User: The target is a DUF721 domain-containing protein from Spirochaetales: MVLRRLKIDPHDPKNSLGFAWQEIVTERLYPHVKIVDIKMHTLVLRADHPSWAQITMMQQKRIIGELQRRYPSLEITTIQVIT

The starting nanobody, numbered sequentially, is: QVQLVESGGGLVQVGGSLRLSCVVSGSVSPLDEIGWYRQAPGKRREMVADIILPDKIDYAGSVKGRFTISRDNAKKTSYLQMNNVKPEDTGVYYCRLIGDGIYWGQGTQVTVSS

This is the structural model for those sequences.
Amino acid sequence: MVLRRLKIDPHDPKNSLGFAWQEIVTERLYPHVKIVDIKMHTLVLRADHPSWAQITMMQQKRIIGELQRRYPSLEITTIQVIT
Amino acid sequence: QVQLVESGGGLVQVGGSLRLSCVVSGSVSPLDEIGWYRQAPGKRREMVADIILPDKIDYAGSVKGRFTISRDNAKKTSYLQMNNVKPEDTGVYYCRLIGDGIYWGQGTQVTVSS
């Protein structure tokens, strides 16, 4: 399976989040907003344009709610978006 | 909670026009994303038009210049004006709201006939 070839541990919650990312942010944001890192309860995202960063921040309450519901062990409470 | 009800579907001749409505009940912000999607039998549901923000509206390439999405915040209603319809526009049309969650309507059938 492709996951083993890519050095990805599918049991790591961070890898599982990567596979569900499109469902969480929807198909509208997914092409423009990528997961960069998770550190100190913050999900760090990169947007390919400032307008997509703004849209992501405007949806942040919904996105954080979904992250907490799907991945409570990651304890994500904030989102930071860099461009 | 939040519910979406589509209406205005029906039979329309090729080259004709039809206006769909999506009424949102419950709590909604003018800044919530609202859009129209469609699904033909045996195909994936696809975006047709989407008001991502008041100043950021997107259309599928296949409908640009023919369809117009709008919203009336006082009536909590989104409209899809469908002009110059083609047979490939046939399908079930759904509205979607992204606010404090993701909400879908039940859909309204549009059938384009010659």
């Amino acid at each position: 399976m492709v996951l083993r070839r890519l050095k990805i541990d599918p049991h790591d919650p961070k890898n599982s989040l990567g596979f569900a990312w499109q469902e969480i942010v929807t198909e509208r944001l997914y092409p423009h907003v990528k997961i960069v890192d998770i550190k100190m309860h913050t999900l760090v995202l990169r947007a390919d344009h400032p307008s997509w960063a703004q849209i992501t921040m405007m949806q942040q309450k919904r996105i954080i709610g979904e992250l907490q519901r799907r991945y409570p062990s990651l304890e994500i409470t904030t989102i930071q978006v860099i461009t | 909670q939040v519910q979406l009800v589509e209406s205005g579907g029906g039979l329309v001749q090729v080259g004709g026009s039809l206006r769909l409505s999506c009424v949102v009940s419950g709590s909604v912000s003018p800044l919530d994303e609202i859009g129209w999607y469609r699904q033909a039998p045996g195909k994936r549901r696809e975006m047709v038009a989407d008001i991502i923000l008041p100043d950021k509206i997107d259309y599928a390439g296949s409908v640009k210049g023919r369809f117009t999405i709008s919203r009336d915040n006082a009536k909590k209603t989104s409209y899809l004006q469908m002009n110059n319809v083609k047979p490939e526009d046939t399908g079930v049309y759904y509205c979607r709201l992204i606010g404090d969650g993701i909400y879908w309507g039940q859909g309204t059938q549009v059938t384009v006939s010659s």

Every structure and binding outcome here comes from computation rather than experiment.

Binder Leu31 rests against target Met58, and binder Ile52 against target Trp52. How do Leu31Ile and Ile52Pro together change binding?

Reply: They sharply erode predicted binding, leaving no reliable pose. Proline may distort CDR2, though the two effects are not separated.

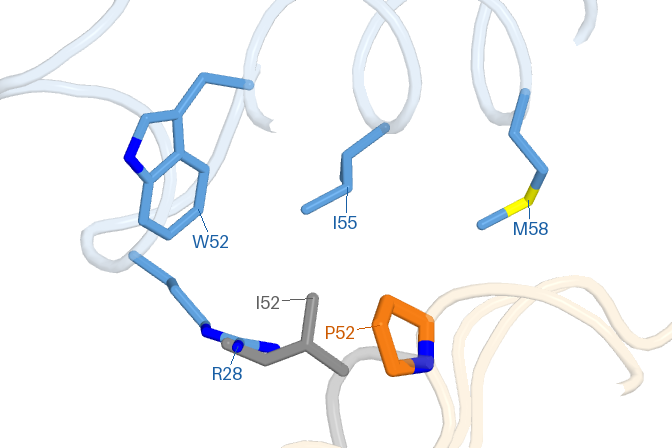
Ile52Pro beside target Trp52 and Ile55, with the old side chain gray, the new one orange and target residues blue. Dashes in these pictures mark polar contacts in a single prediction; the text goes by what most predictions agree on, which may be fewer bonds.

User: Binder Glu33 grazes target Arg28 and Gln59. Is Glu33Phe likely to be harmful?

Reply: Yes, it is predicted to be very harmful, with no convincing complex. The ring may be too bulky, or the lost acid may matter.

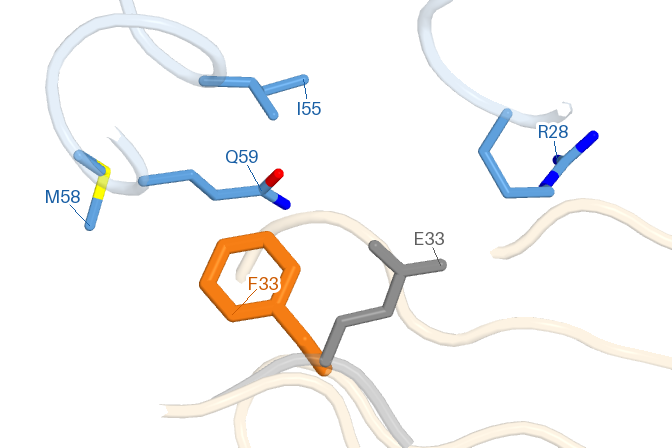
Glu33Phe overlaid on the parent's pose, near target Arg28 and Gln59.

User: Binder Asp50 forms a salt bridge with target Arg28, and binder Lys56 lies against target Trp52. Up, down or flat after Asp50Gly and Lys56Ser?

Reply: Down, in the prediction, and the candidate's placement is uncertain. Shortening both side chains probably sacrifices charge pairing and packing.

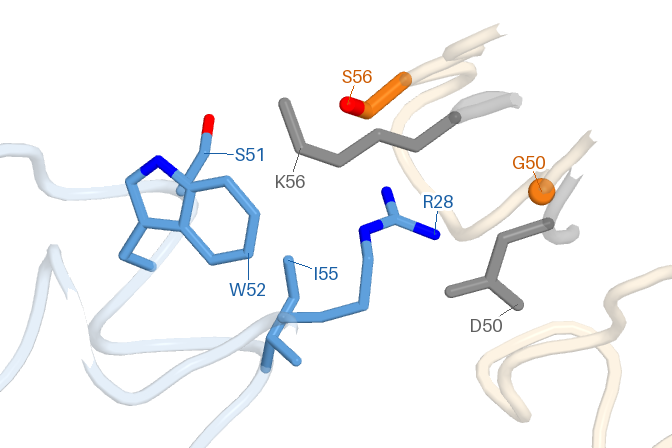
Asp50Gly and Lys56Ser with target Arg28 and Trp52.

User: Binder Pro30 and Asp32, in CDR1, make no consistent target contact. What do Pro30Ser and Asp32Glu do?

Reply: They boost predicted binding, and this candidate becomes the parent. Ser30 stays off the target, while the longer Glu32 reaches target Met58. Binder Ile52 gains contact with target Arg28, and binder Lys56 hydrogen-bonds to target Arg28 and Ser51, although binder Asp58 loses its salt bridge to that arginine. Extra reach or a freer loop could be responsible.

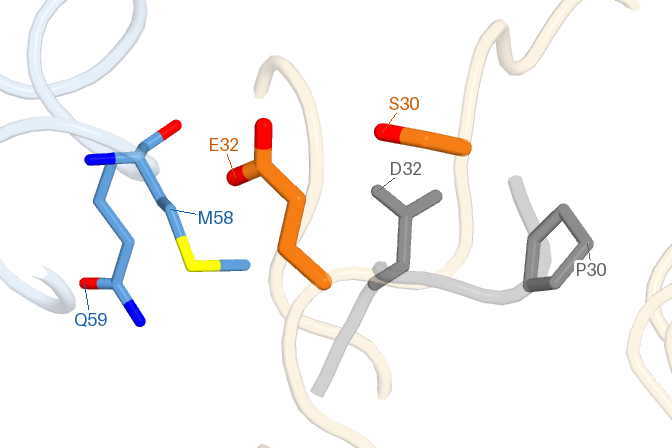
Pro30Ser and Asp32Glu with target Met58 and Gln59.

User: Binder Ile52 nestles among target Arg28, Trp52 and Ile55, while binder Gly101 in CDR3 skims target Arg62. Are Ile52Asp and Gly101Trp likely to hurt?

Reply: Yes, a large loss is predicted, without a dependable pose. Charge in a greasy patch or crowding by tryptophan could explain it.

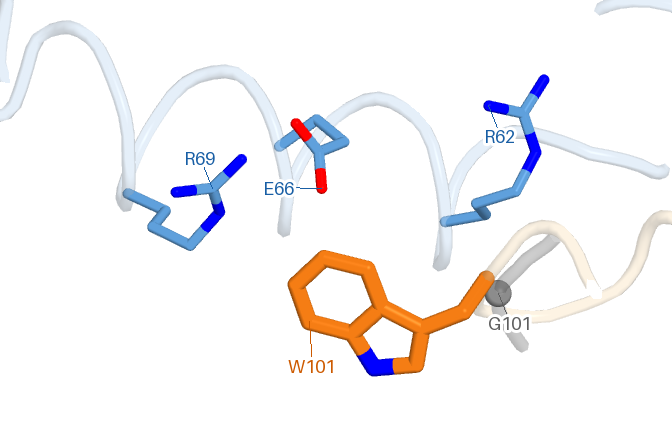
Gly101Trp overlaid on the parent's pose, near target Arg62, Glu66 and Arg69.

User: Binder Ile52 sits in that same patch, and binder Asp58 only brushes target Arg28. Up, down or flat after Ile52Leu and Asp58Glu?

Reply: Up, by prediction, and both carry forward. Leu52 keeps the same neighbors, while Glu58 forms a salt bridge with target Arg28, plausibly thanks to its extra methylene. Other contacts shift too, with binder Lys56 losing its hydrogen bonds, so neither substitution earns sole credit.

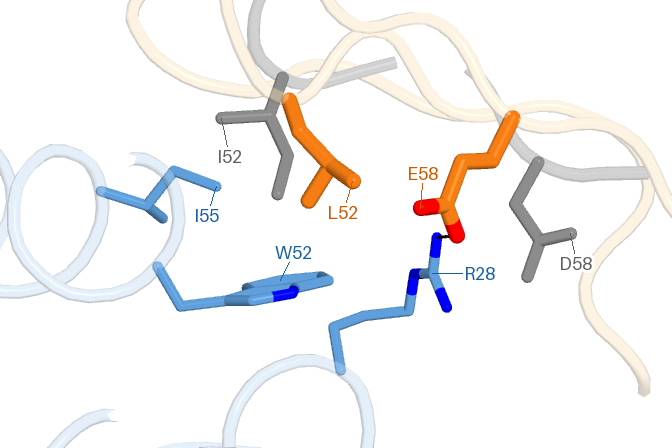
Ile52Leu and Asp58Glu with target Arg28, Trp52 and Ile55.

User: Binder Asp50 both touches target Arg28 and pairs with its charge. How does Asp50Glu change binding?

Reply: It greatly erodes predicted binding, and no trustworthy pose emerges. Since the charge is unchanged, length seems critical here.

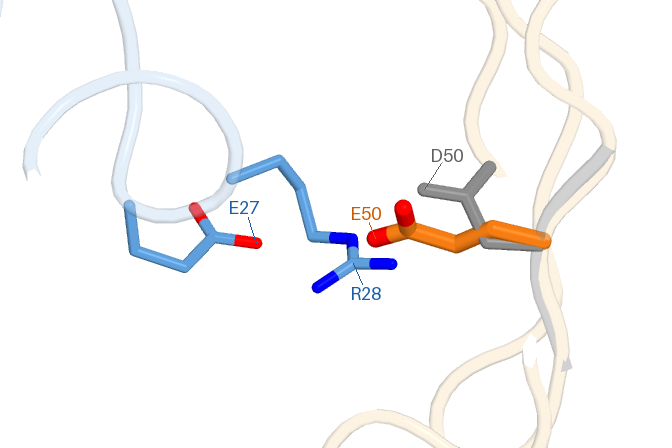
Asp50Glu overlaid on the parent's pose, near target Glu27 and Arg28.

User: Binder Leu31 now lacks any lasting target contact. Is Leu31Ile alone likely to be harmful?

Reply: No, it is predicted to help, and it joins the parent. Ile31 also makes no regular contact, so the interface does not explain the gain. This points toward proline as the problem in the first candidate, although the parent differs.

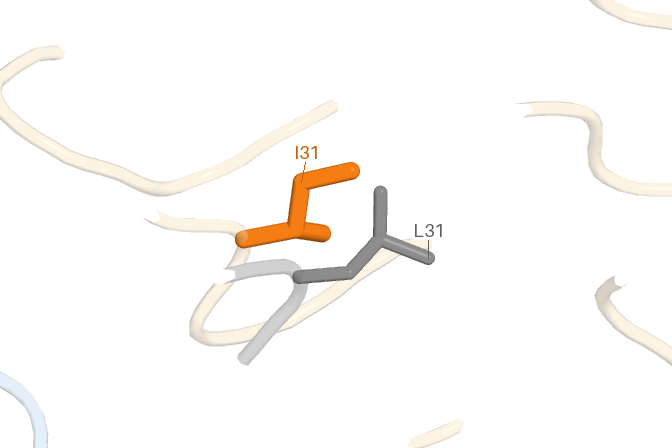
Leu31Ile, with no target residue close enough to draw.

User: Binder Leu53 leans on target Gln54 and Ile55, and binder Glu58 pairs with target Arg28. Up, down or flat after Leu53Phe and Glu58Asp?

Reply: Far down, in the prediction, with no settled placement. The ring may crowd the target helix, or the shorter acid may fall short of the arginine.

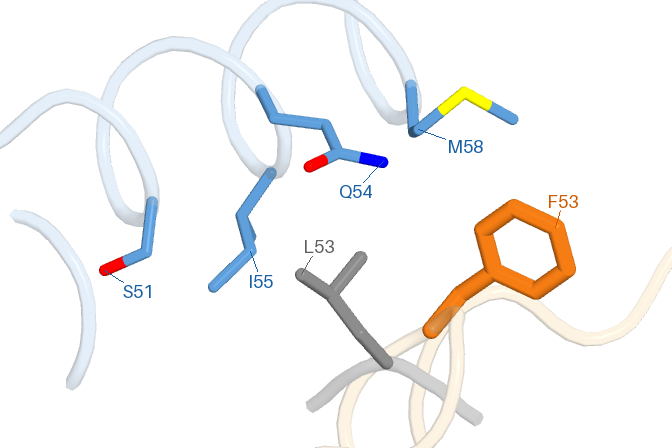
Leu53Phe with target Gln54, Ile55 and Met58.

User: Binder Asp50 pairs with target Arg28, and binder Ile102 contacts target Thr26 and Arg62. What do Asp50Leu and Ile102Lys do?

Reply: They severely weaken modelled binding, leaving the pose unresolved. Leucine cannot form the salt bridge, and lysine may repel target Arg62.

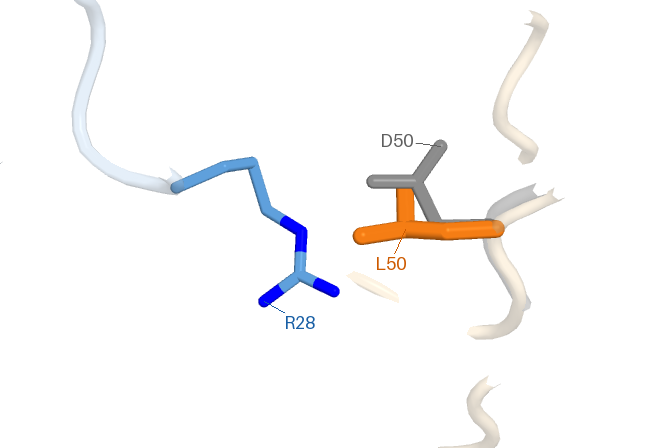
Asp50Leu overlaid on the parent's pose, near target Arg28.

User: Binder Glu32 now only grazes target Met58 and Gln59, while binder Ile98 lies against target Gln59 and Arg62. Are Glu32Asp and Ile98Val likely to hurt?

Reply: No, they are predicted to help, giving a new parent. Asp32 remains peripheral, and Val98 keeps target Arg62. Binder Arg96 gains a hydrogen bond to target Thr26, binder Pro54 meets target Gln54, and binder Leu53 trades target Gln54 and Ile55 for Met58. Smaller side chains may let the loops settle differently.

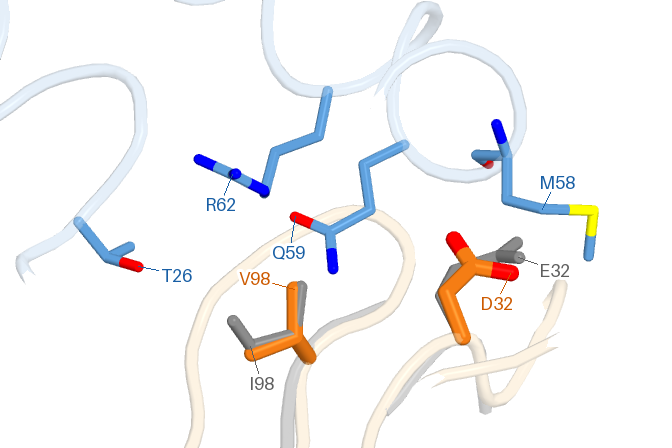
Glu32Asp and Ile98Val with target Met58, Gln59 and Arg62.

User: Binder Leu53 rests on target Met58, and binder Gly101 skims target Arg62. Up, down or flat after Leu53Met and Gly101Tyr?

Reply: Down, as computed. Met53 spreads across target Ser51, Gln54, Ile55 and Met58, while Tyr101 hardly engages. However, binder Pro54 leaves target Gln54, and binder Arg96 loses its salt bridge to target Glu27, which may outweigh the added packing.

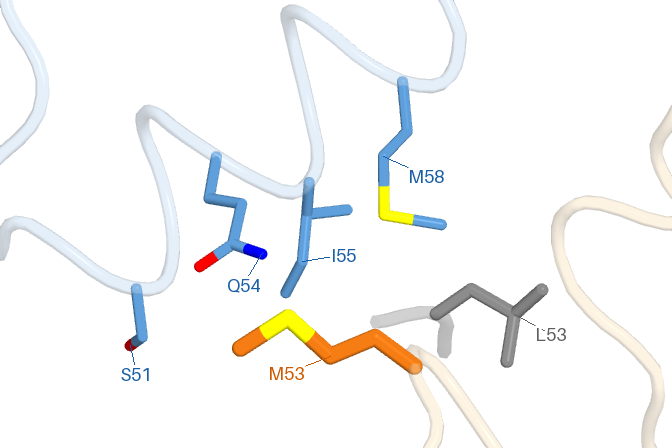
Leu53Met with target Ser51, Gln54, Ile55 and Met58.

User: Binder Asp50 pairs with target Arg28, and binder Ile102 sits against target Arg62. How do Asp50Glu and Ile102Val change binding?

Reply: They erode predicted binding heavily, with no credible pose. Asp50Glu could suffice, given its earlier result alone.

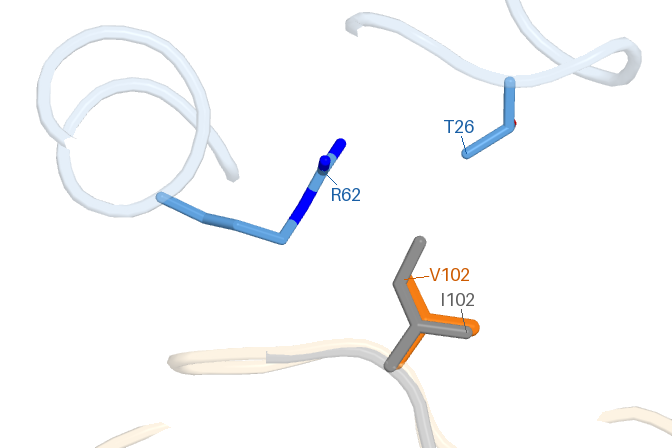
Ile102Val overlaid on the parent's pose, near target Thr26 and Arg62.

User: Binder Asp32 lightly brushes target Met58 and Gln59. Is Asp32Ile likely to be harmful?

Reply: Yes, a large loss is expected. Ile32 presses against target Ile55 and Gln59, and the pose shifts. Binder Glu33 trades its hydrogen bond with target Gln59 for one with target Thr26, and binder Leu52 loses target Ile55. The new hydrophobic contact may pull the binder out of register.

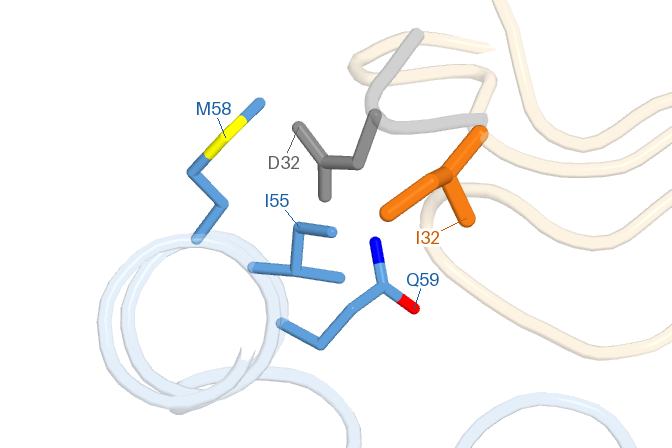
Asp32Ile with target Ile55, Met58 and Gln59.

User: Binder Asp50 bridges to target Arg28, and binder Asp100 just reaches target Arg62. Up, down or flat after Asp50Lys and Asp100Gln?

Reply: Far down, by prediction, and the complex is uncertain. Lysine probably repels target Arg28, though removing the second acid may contribute.

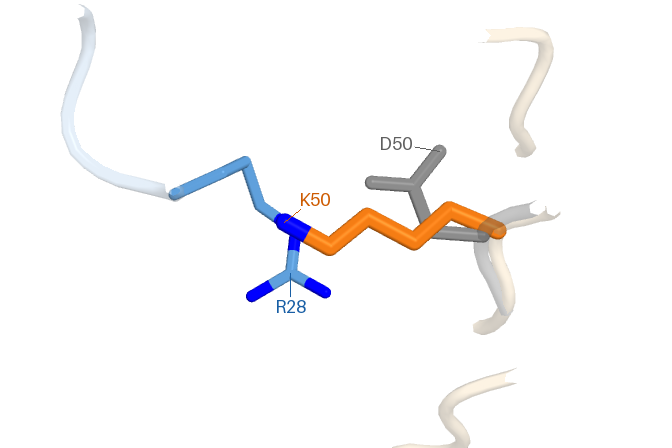
Asp50Lys overlaid on the parent's pose, near target Arg28.

User: Binder Ile102 rests against target Arg62. What does Ile102Val do alone?

Reply: It sharply reduces predicted binding. Val102 loses that contact and merely grazes target Thr26, while binder Arg96 loses its salt bridge to target Glu27. One methyl group may help hold CDR3 in place.

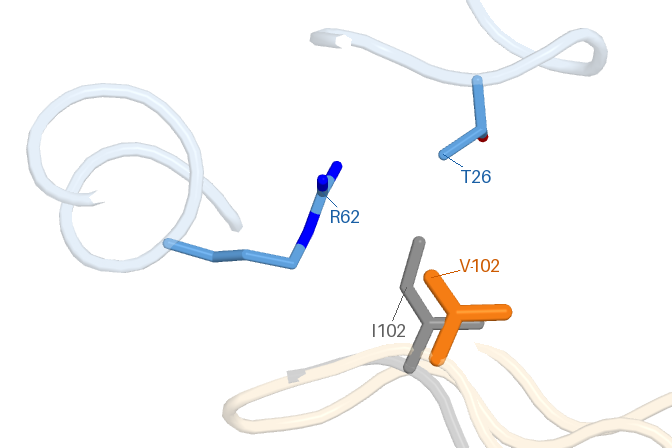
Ile102Val with target Thr26 and Arg62.

User: Binder Asp32 skims target Met58 and Gln59, and binder Leu53 leans on that methionine. Are Asp32Gln and Leu53Ile likely to hurt?

Reply: Yes, badly, according to the prediction. Gln32 hydrogen-bonds to the backbone of target Met58 and contacts target Gln59, but Ile53 scarcely reaches the helix, and binder Ile102 loses target Arg62. The new bond apparently cannot offset the lost packing.

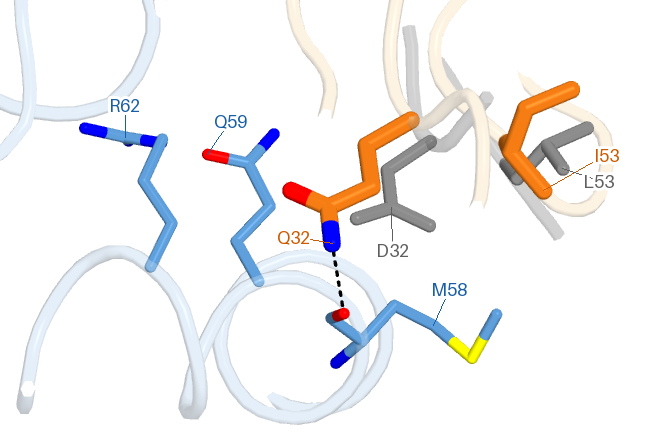
Asp32Gln and Leu53Ile with target Met58, Gln59 and Arg62.

User: Binder Glu33 hydrogen-bonds to target Gln59, and binder Arg96 holds target Thr26 and Glu27. Up, down or flat after Glu33Tyr and Arg96His?

Reply: Far down, as modelled, and in a different pose. Tyr33 lies on target Gln54, Ile55 and Met58, while His96 hydrogen-bonds to target Ser51. The original polar contacts probably help orient the binder.

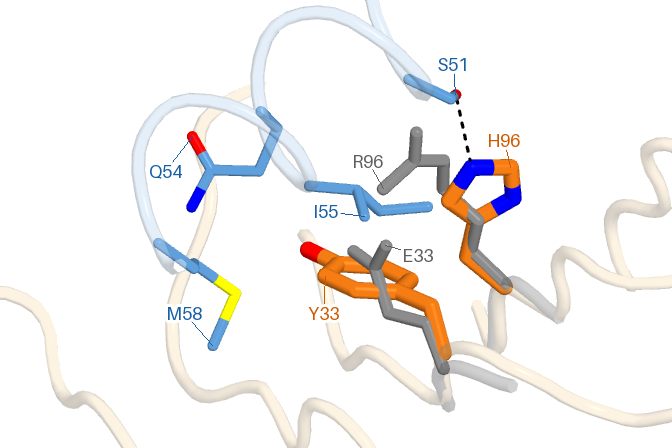
Glu33Tyr and Arg96His near target Ser51, Gln54, Ile55 and Met58, with the parent overlaid on the new pose.

User: Binder Asp32 grazes target Met58 and Gln59, and binder Leu52 sits among target Arg28, Trp52 and Ile55. How do Asp32Asn and Leu52Gln change binding?

Reply: They greatly erode predicted binding, leaving no reliable pose. Polar glutamine probably suits the greasy patch poorly, though the lost charge may also matter.

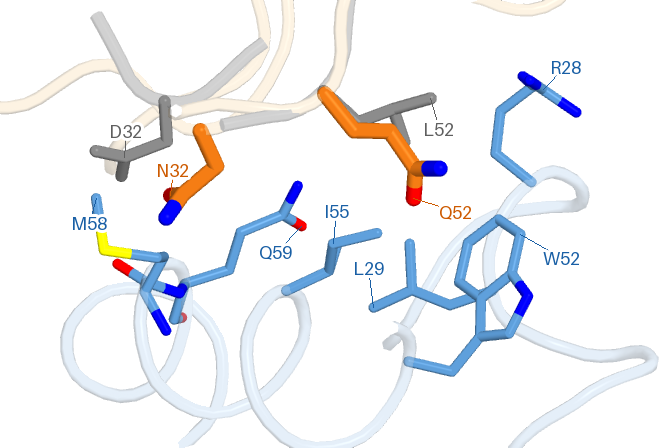
Asp32Asn and Leu52Gln overlaid on the parent's pose, near target Arg28, Trp52, Ile55 and Met58.

User: Which design is best overall, and what does this target want?

Reply: The best carries Pro30Ser, Leu31Ile, Ile52Leu, Asp58Glu and Ile98Val. It has a confidently modelled interface and far better predicted binding than the start: QVQLVESGGGLVQVGGSLRLSCVVSGSVSSIDEIGWYRQAPGKRREMVADILLPDKIEYAGSVKGRFTISRDNAKKTSYLQMNNVKPEDTGVYYCRLVGDGIYWGQGTQVTVSS

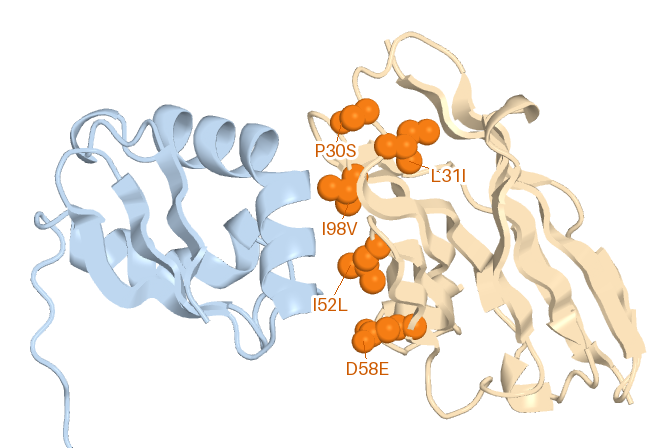
The final complex, with the target pale blue, the binder pale orange and side chains that differ from the start as orange spheres.

The predictions favor two binder acids around target Arg28, each of a particular length: short Asp50 and, on evidence from paired substitutions, longer Glu58. Binder Tyr37 and Arg96 engage target Glu27, while binder Glu33 hydrogen-bonds to target Gln59.

They also favor aliphatic packing, with binder Leu52 against target Trp52 and Ile55, binder Leu53 against target Met58, and binder Val98 and Ile102 against target Arg62. Binder position 32 fares best with an acid.

In the binder, they disfavor replacing Asp50, shortening Ile102, or putting an aromatic ring at 33 or isoleucine at 32. Candidates with proline or polar residues at 52 also fare poorly, though always alongside another substitution. Added contacts tend not to improve predicted binding when they come with a displaced pose or a loosened CDR3.